# Antibody variants against the Staphylococcus aureus protein SAR1071

The target is the UPF0223 protein SAR1071 from Staphylococcus aureus: MEYEYPIDLDWSNEEMILVINFFNHVEKYYESGVTAGDFMDAYKRFKEIVPAKAEEKQIFNTFEKSSGYNSYKAVQDVKTHSEEQRVTAKK

The starting binder is an antibody Fv, a pair of heavy and light variable domains: VH: EVQLVQSGAEVKKPGESLKISCKGSGYSSSKPWFGWVRQMPGKGLEWMGIININTSRARYSPSFQGQVTISADKSITTAYLQWSSLKASDTAMYYCARLWFDENIHLKFLWGQGTLVTVSS VL: DIVMTQTPLSSPVTLGQPASISCRSSQSLLDGLGNASLSWLQQRPGQPPRLLIYEASNRDSGVPDRFSGSGAGTDFTLKISRVEAEDVGVYYCMQLYALPFTFGGGTKVEIK

All structures and binding effects described here are computed, and none is measured. Residues are numbered sequentially along each chain, without an antibody numbering scheme.

The site is mostly helical and rich in charged residues. In the starting model, the heavy chain covers target Y43, K44, K47 and E48 and the loop residue P51, and also reaches target D10, E15 and E55. The light chain meets target K53 and A54, just past that loop, and extends to target Y72. Each design is compared with the baseline, the best variant so far, which at first is the starting Fv.

## 1. Heavy I105Y

Heavy I105Y, in CDR-H3, reduces predicted binding. The isoleucine lies against target Y43, K44 and K47, where an aromatic ring and the hydrocarbon stems of the lysines offer a nonpolar surface. With tyrosine, the model finds no reliable arrangement, so there are no new contacts to read. The longer, polar-tipped ring may simply fit poorly. Isoleucine stays.

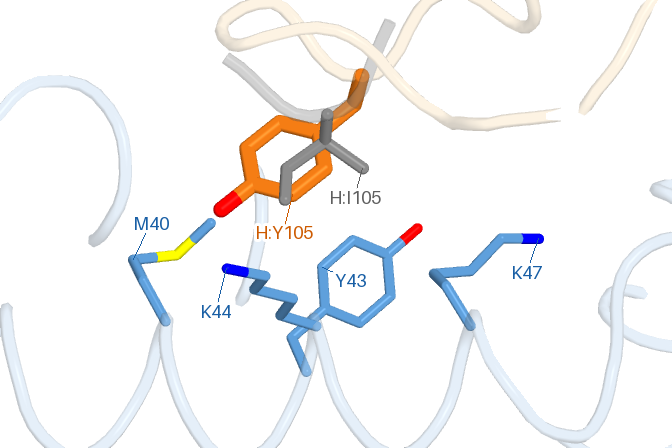
Heavy I105Y, with the old side chain in gray, the new one in orange, and target M40, Y43, K44 and K47 in blue. The close-ups each come from a single predicted structure, whose polar contacts are dashed; the discussion ignores those that don't recur across predictions.

## 2. Heavy R57Q

With heavy R57Q in CDR-H2, predicted binding is essentially unchanged. Arginine rests against target D10. Glutamine keeps that contact and adds a hydrogen bond to the D10 backbone. The new bond may offset the loss of a positive charge beside an acidic residue, and the baseline keeps its arginine.

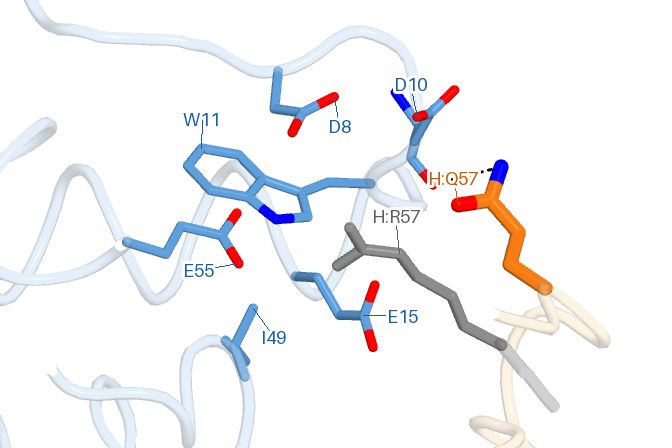
Heavy R57Q among target D8, D10, W11, E15, I49 and E55.

## 3. Light L96I

Light L96I, in CDR-L3, leaves predicted affinity about where it is. Leucine only grazes target A52 and K53, and isoleucine does the same. Shifting a methyl branch probably matters little when contact is so faint. The replacement is not kept.

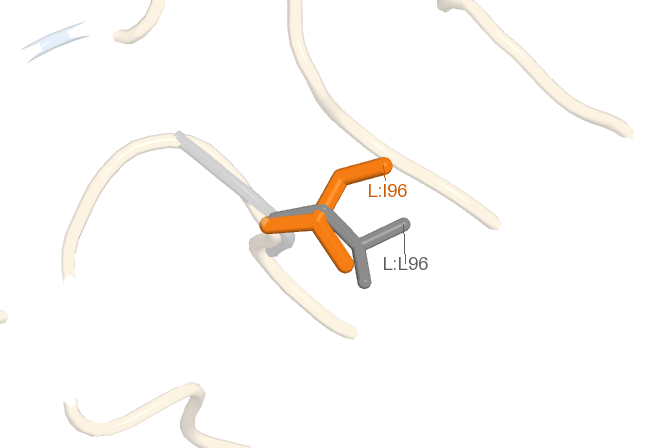
Light L96I, with no target residue near enough to be drawn.

## 4. Heavy P32H

The CDR-H1 replacement heavy P32H is about level with the baseline by the score. Proline sits against target E48, whereas histidine hardly reaches it. Elsewhere, heavy W33 gains a hydrogen bond to the backbone of target E48, and light L33 picks up target V75. These gains and the loss may cancel, and proline remains.

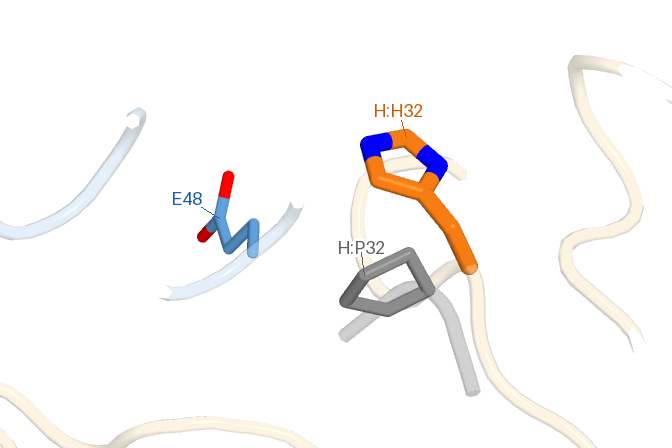
Heavy P32H beside target E48.

## 5. Heavy I105L

The modelled interaction gets weaker with heavy I105L. Isoleucine's fit against target Y43, K44 and K47 gives way to a placement too uncertain to interpret. Leucine has the same size and is similarly nonpolar, so excess bulk cannot explain both this result and the tyrosine one. A preference for isoleucine's shape, branched next to the backbone, would fit both. The baseline stands.

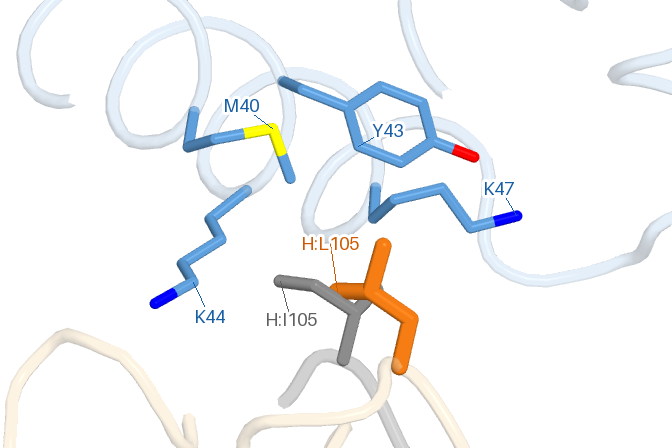
Heavy I105L with target M40, Y43, K44 and K47.

## 6. Light F101V

Light F101V, in CDR-L3, makes no appreciable difference to predicted binding. Phenylalanine brushes target A52, while valine has no consistent contact with the target. Light S37 meanwhile comes to rest against target K53. The ring seems to contribute little directly, but removing it brings no advantage, so it stays.

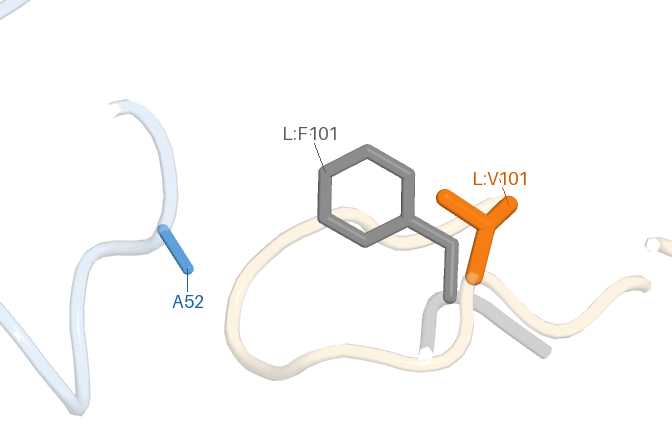
Light F101V near target A52.

## 7. Light Y97V

Predicted affinity falls sharply with light Y97V. This CDR-L3 tyrosine lies against target K53 and A54 and forms backbone-to-backbone hydrogen bonds with them. The valine variant has no dependable bound geometry. Valine has the same backbone groups, which suggests that the tyrosine side chain supplies packing that holds them in position. The design is set aside.

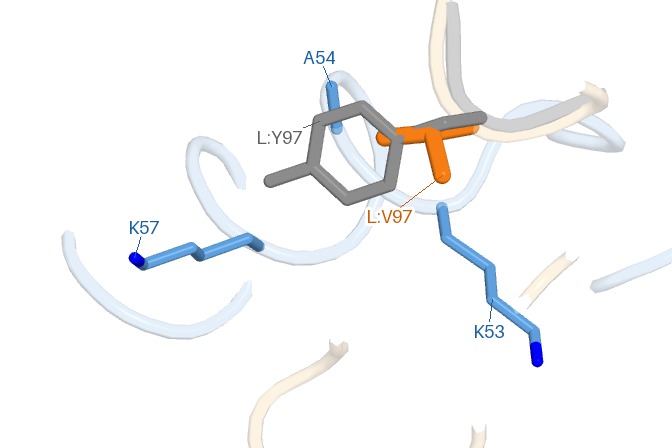
Light Y97V with target K53, A54 and K57.

## 8. Light Y97Q

Light Y97Q is predicted to destabilize the complex greatly. In place of tyrosine's packing and backbone bonds at target K53 and A54, the model again offers no trustworthy arrangement. A flexible polar side chain fares as badly as a short nonpolar one, pointing to the broad aromatic ring as what both lack. Tyrosine is retained.

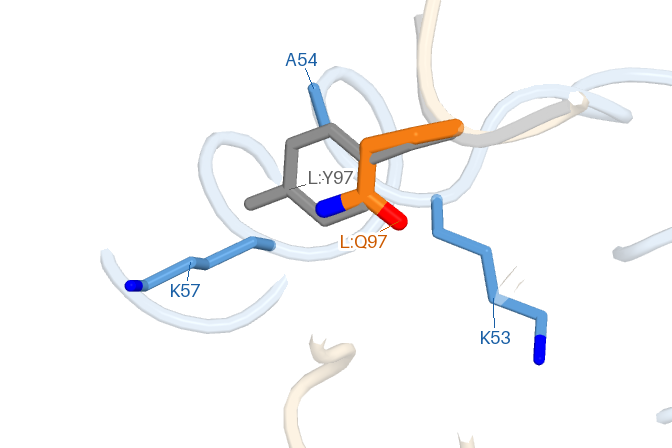
Light Y97Q alongside target K53, A54 and K57.

## 9. Light L96Y

Predicted binding holds roughly steady with light L96Y. Like leucine, tyrosine only skims target A52 and K53. Heavy W33 gains a hydrogen bond to the backbone of target E48, without evident benefit. Together with the isoleucine design, this suggests a side chain with little role at the interface. The baseline keeps leucine.

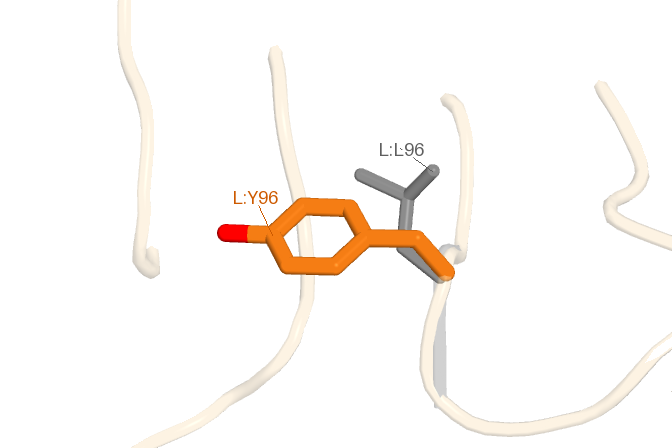
Light L96Y, with no target residue within drawing range.

## 10. Light F101W

With light F101W, the modelled interaction is about as strong as before. Tryptophan settles against target P51, replacing phenylalanine's marginal contact with target A52. Both a smaller and a larger side chain are therefore tolerated here, and a new contact does not necessarily bring a gain. This replacement is not carried forward.

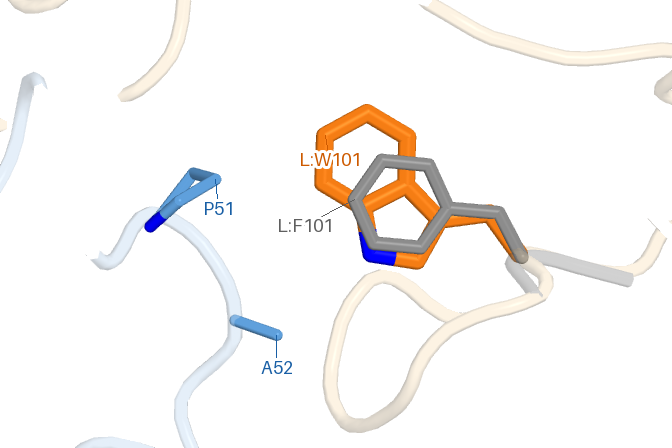
Light F101W next to target P51 and A52.

## 11. Light L33F

Predicted affinity rises with light L33F in CDR-L1. Leucine contacts only target Y72, while phenylalanine spreads across target Y43, Y72, V75 and Q76. A flat aromatic ring suits a patch of tyrosine rings and valine methyl groups, and fuller coverage of that surface is the likely source of the gain. This design becomes the baseline.

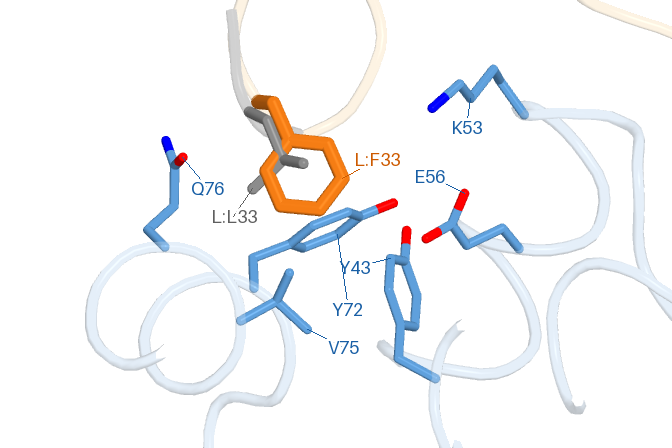
Light L33F with target Y43, K53, E56, Y72, V75 and Q76.

## 12. Light A36S

Light A36S, also in CDR-L1, roughly ties with the baseline by the score. Neither alanine nor serine keeps a contact with the target, so the added hydroxyl has no apparent partner across the interface. Alanine stays.

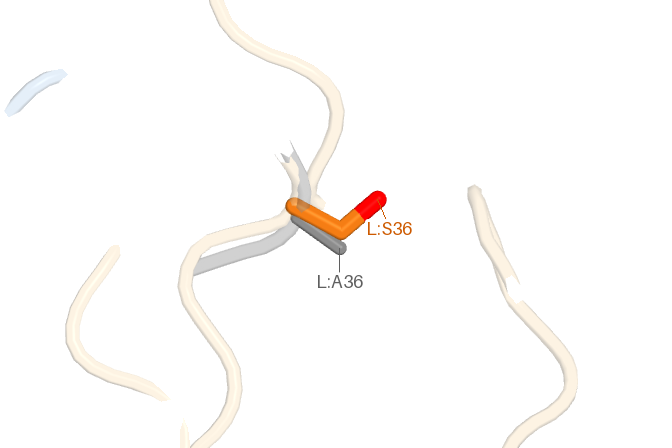
Light A36S, with no target residue close enough to show.

## 13. Heavy W33L

Predicted binding is greatly improved by heavy W33L in CDR-H1. In the current baseline, tryptophan lies against target E48 and P51 and hydrogen-bonds to the E48 backbone. Leucine keeps only the packing against target E48, while heavy R57 gains a hydrogen bond to the backbone of target I49.

The replaced residue thus touches less of the target, and its own contacts do not explain the result. One possibility is that removing the bulky ring lets neighboring CDR-H2 sit more favorably. Heavy W33L joins light L33F in the baseline.

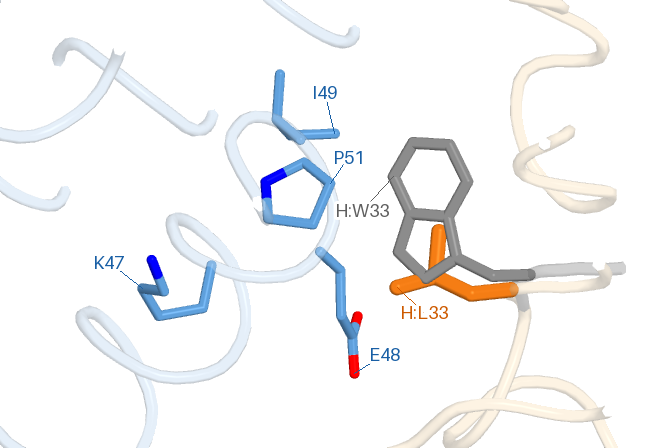
Heavy W33L with target K47, E48, I49 and P51.

## 14. Light A36S

On the baseline that now carries heavy W33L, light A36S again leaves predicted binding essentially unchanged. The position makes no lasting target contact as either alanine or serine, consistent with its indifference in both backgrounds. Serine is not adopted.

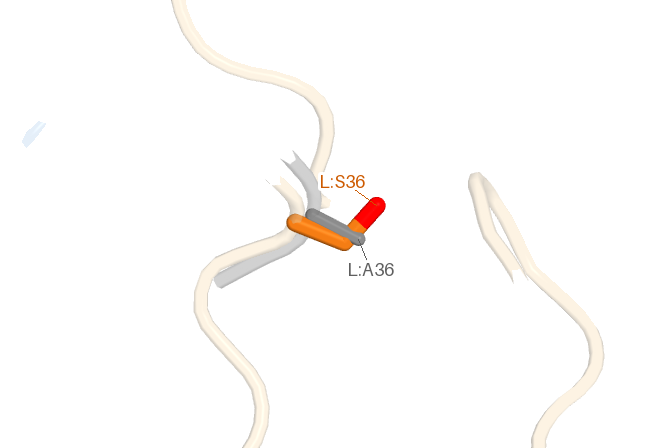
Light A36S, with the target's residues too distant to be drawn.

## 15. Light S37G

Light S37G, in CDR-L1, is predicted to stabilize the complex. Serine and glycine both make only glancing contact with target K53. The other change brings light D31 close to target E56, a pairing of negative charges that would normally be unfavorable. The contacts therefore do not account for the gain, though glycine might give the loop useful room or flexibility. The replacement is carried forward.

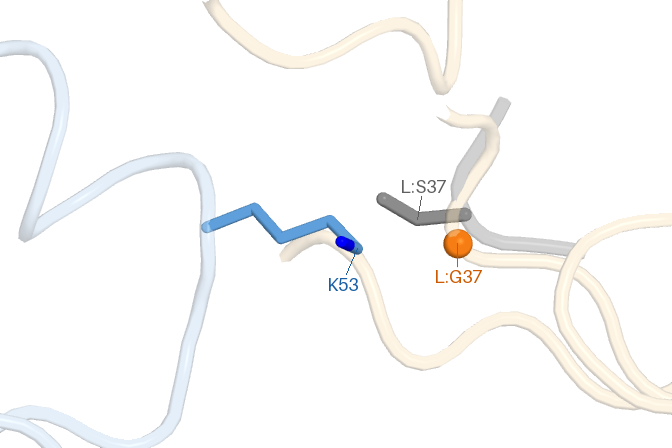
Light S37G near target K53.

## 16. Light F33L

Light F33L, which restores the starting leucine, is inferior to the baseline by the score. In this background leucine reaches target Y72, V75 and Q76, as phenylalanine does, but misses target Y43. That refines the lesson of design 11: contact with target Y43 separates the two side chains in both comparisons, making it a likely source of the ring's advantage. Phenylalanine stays.

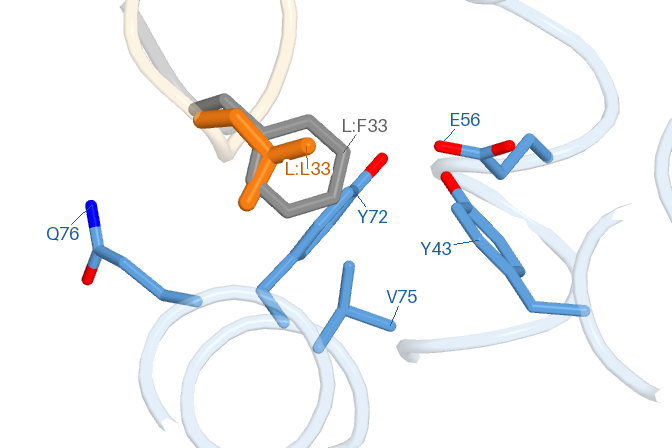
Light F33L with target Y43, E56, Y72, V75 and Q76.

## 17. Light E55P

The modelled interaction gets much weaker with light E55P in CDR-L2. The glutamate forms a salt bridge with target K53, and the proline variant cannot be placed on the target with any certainty. Proline both removes the charge and constrains the backbone, so this design cannot distinguish a lost salt bridge from a distorted loop. The baseline keeps glutamate.

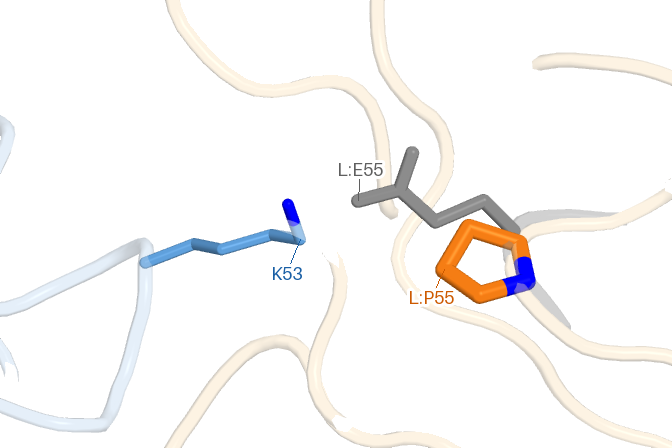
Light E55P laid onto the earlier design's pose, beside target K53.

## The resulting design

The best design in the series is heavy W33L + light L33F + light S37G: VH: EVQLVQSGAEVKKPGESLKISCKGSGYSSSKPLFGWVRQMPGKGLEWMGIININTSRARYSPSFQGQVTISADKSITTAYLQWSSLKASDTAMYYCARLWFDENIHLKFLWGQGTLVTVSS VL: DIVMTQTPLSSPVTLGQPASISCRSSQSLLDGFGNAGLSWLQQRPGQPPRLLIYEASNRDSGVPDRFSGSGAGTDFTLKISRVEAEDVGVYYCMQLYALPFTFGGGTKVEIK

Its predicted binding is much better than that of the starting Fv, and its interface is modelled with confidence.

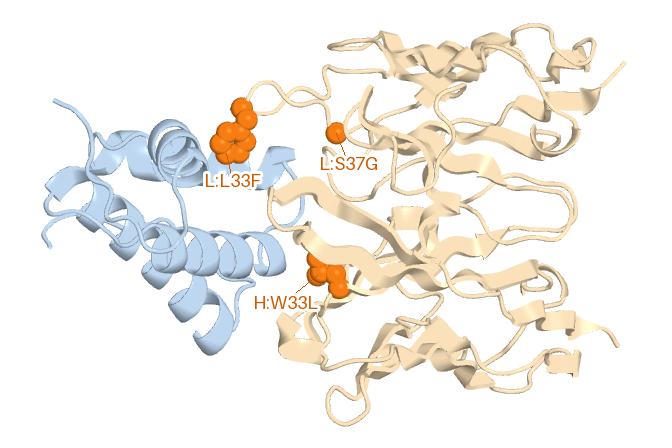
The whole final complex, with the target in pale blue, the binder in pale orange, and the side chains that differ from the start as orange spheres.

## What this target wants from a binder

The predictions favor well-fitted nonpolar side chains around target Y43. At light 33, phenylalanine does better than leucine, probably because it links target Y43 to the patch of Y72, V75 and Q76. At heavy 105, isoleucine lies against target M40, Y43 and K44 in the final model, and both leucine and tyrosine lower predicted affinity.

Around target K53, the favored arrangement combines acidic partners with an aromatic residue. Light D31 and light E55 form salt bridges to the lysine, while light Y97 packs against target K53 and A54 and bonds to their backbone. The largest predicted losses fall here, so valine or glutamine at light 97 and proline at light 55 are best avoided. Nearby, glycine is preferred to serine at light 37, for reasons the contacts leave open.

Beside target E48, the predictions strongly favor leucine over bulky tryptophan at heavy 33. Polar contacts lie alongside: heavy N52 and R57 bond to the backbone of target E48 and I49 respectively, heavy T55 and R57 engage target E15, and heavy R59 pairs with target E55. Of these binder positions only heavy 57 is varied, with a neutral result in the starting background, so their individual worth is uncertain.

The replacements tried at heavy 32 and at light 36, 96 and 101 make little predicted difference. Extra bulk is favored only where it fits: an aromatic ring at light 33, but a more compact aliphatic side chain at heavy 33.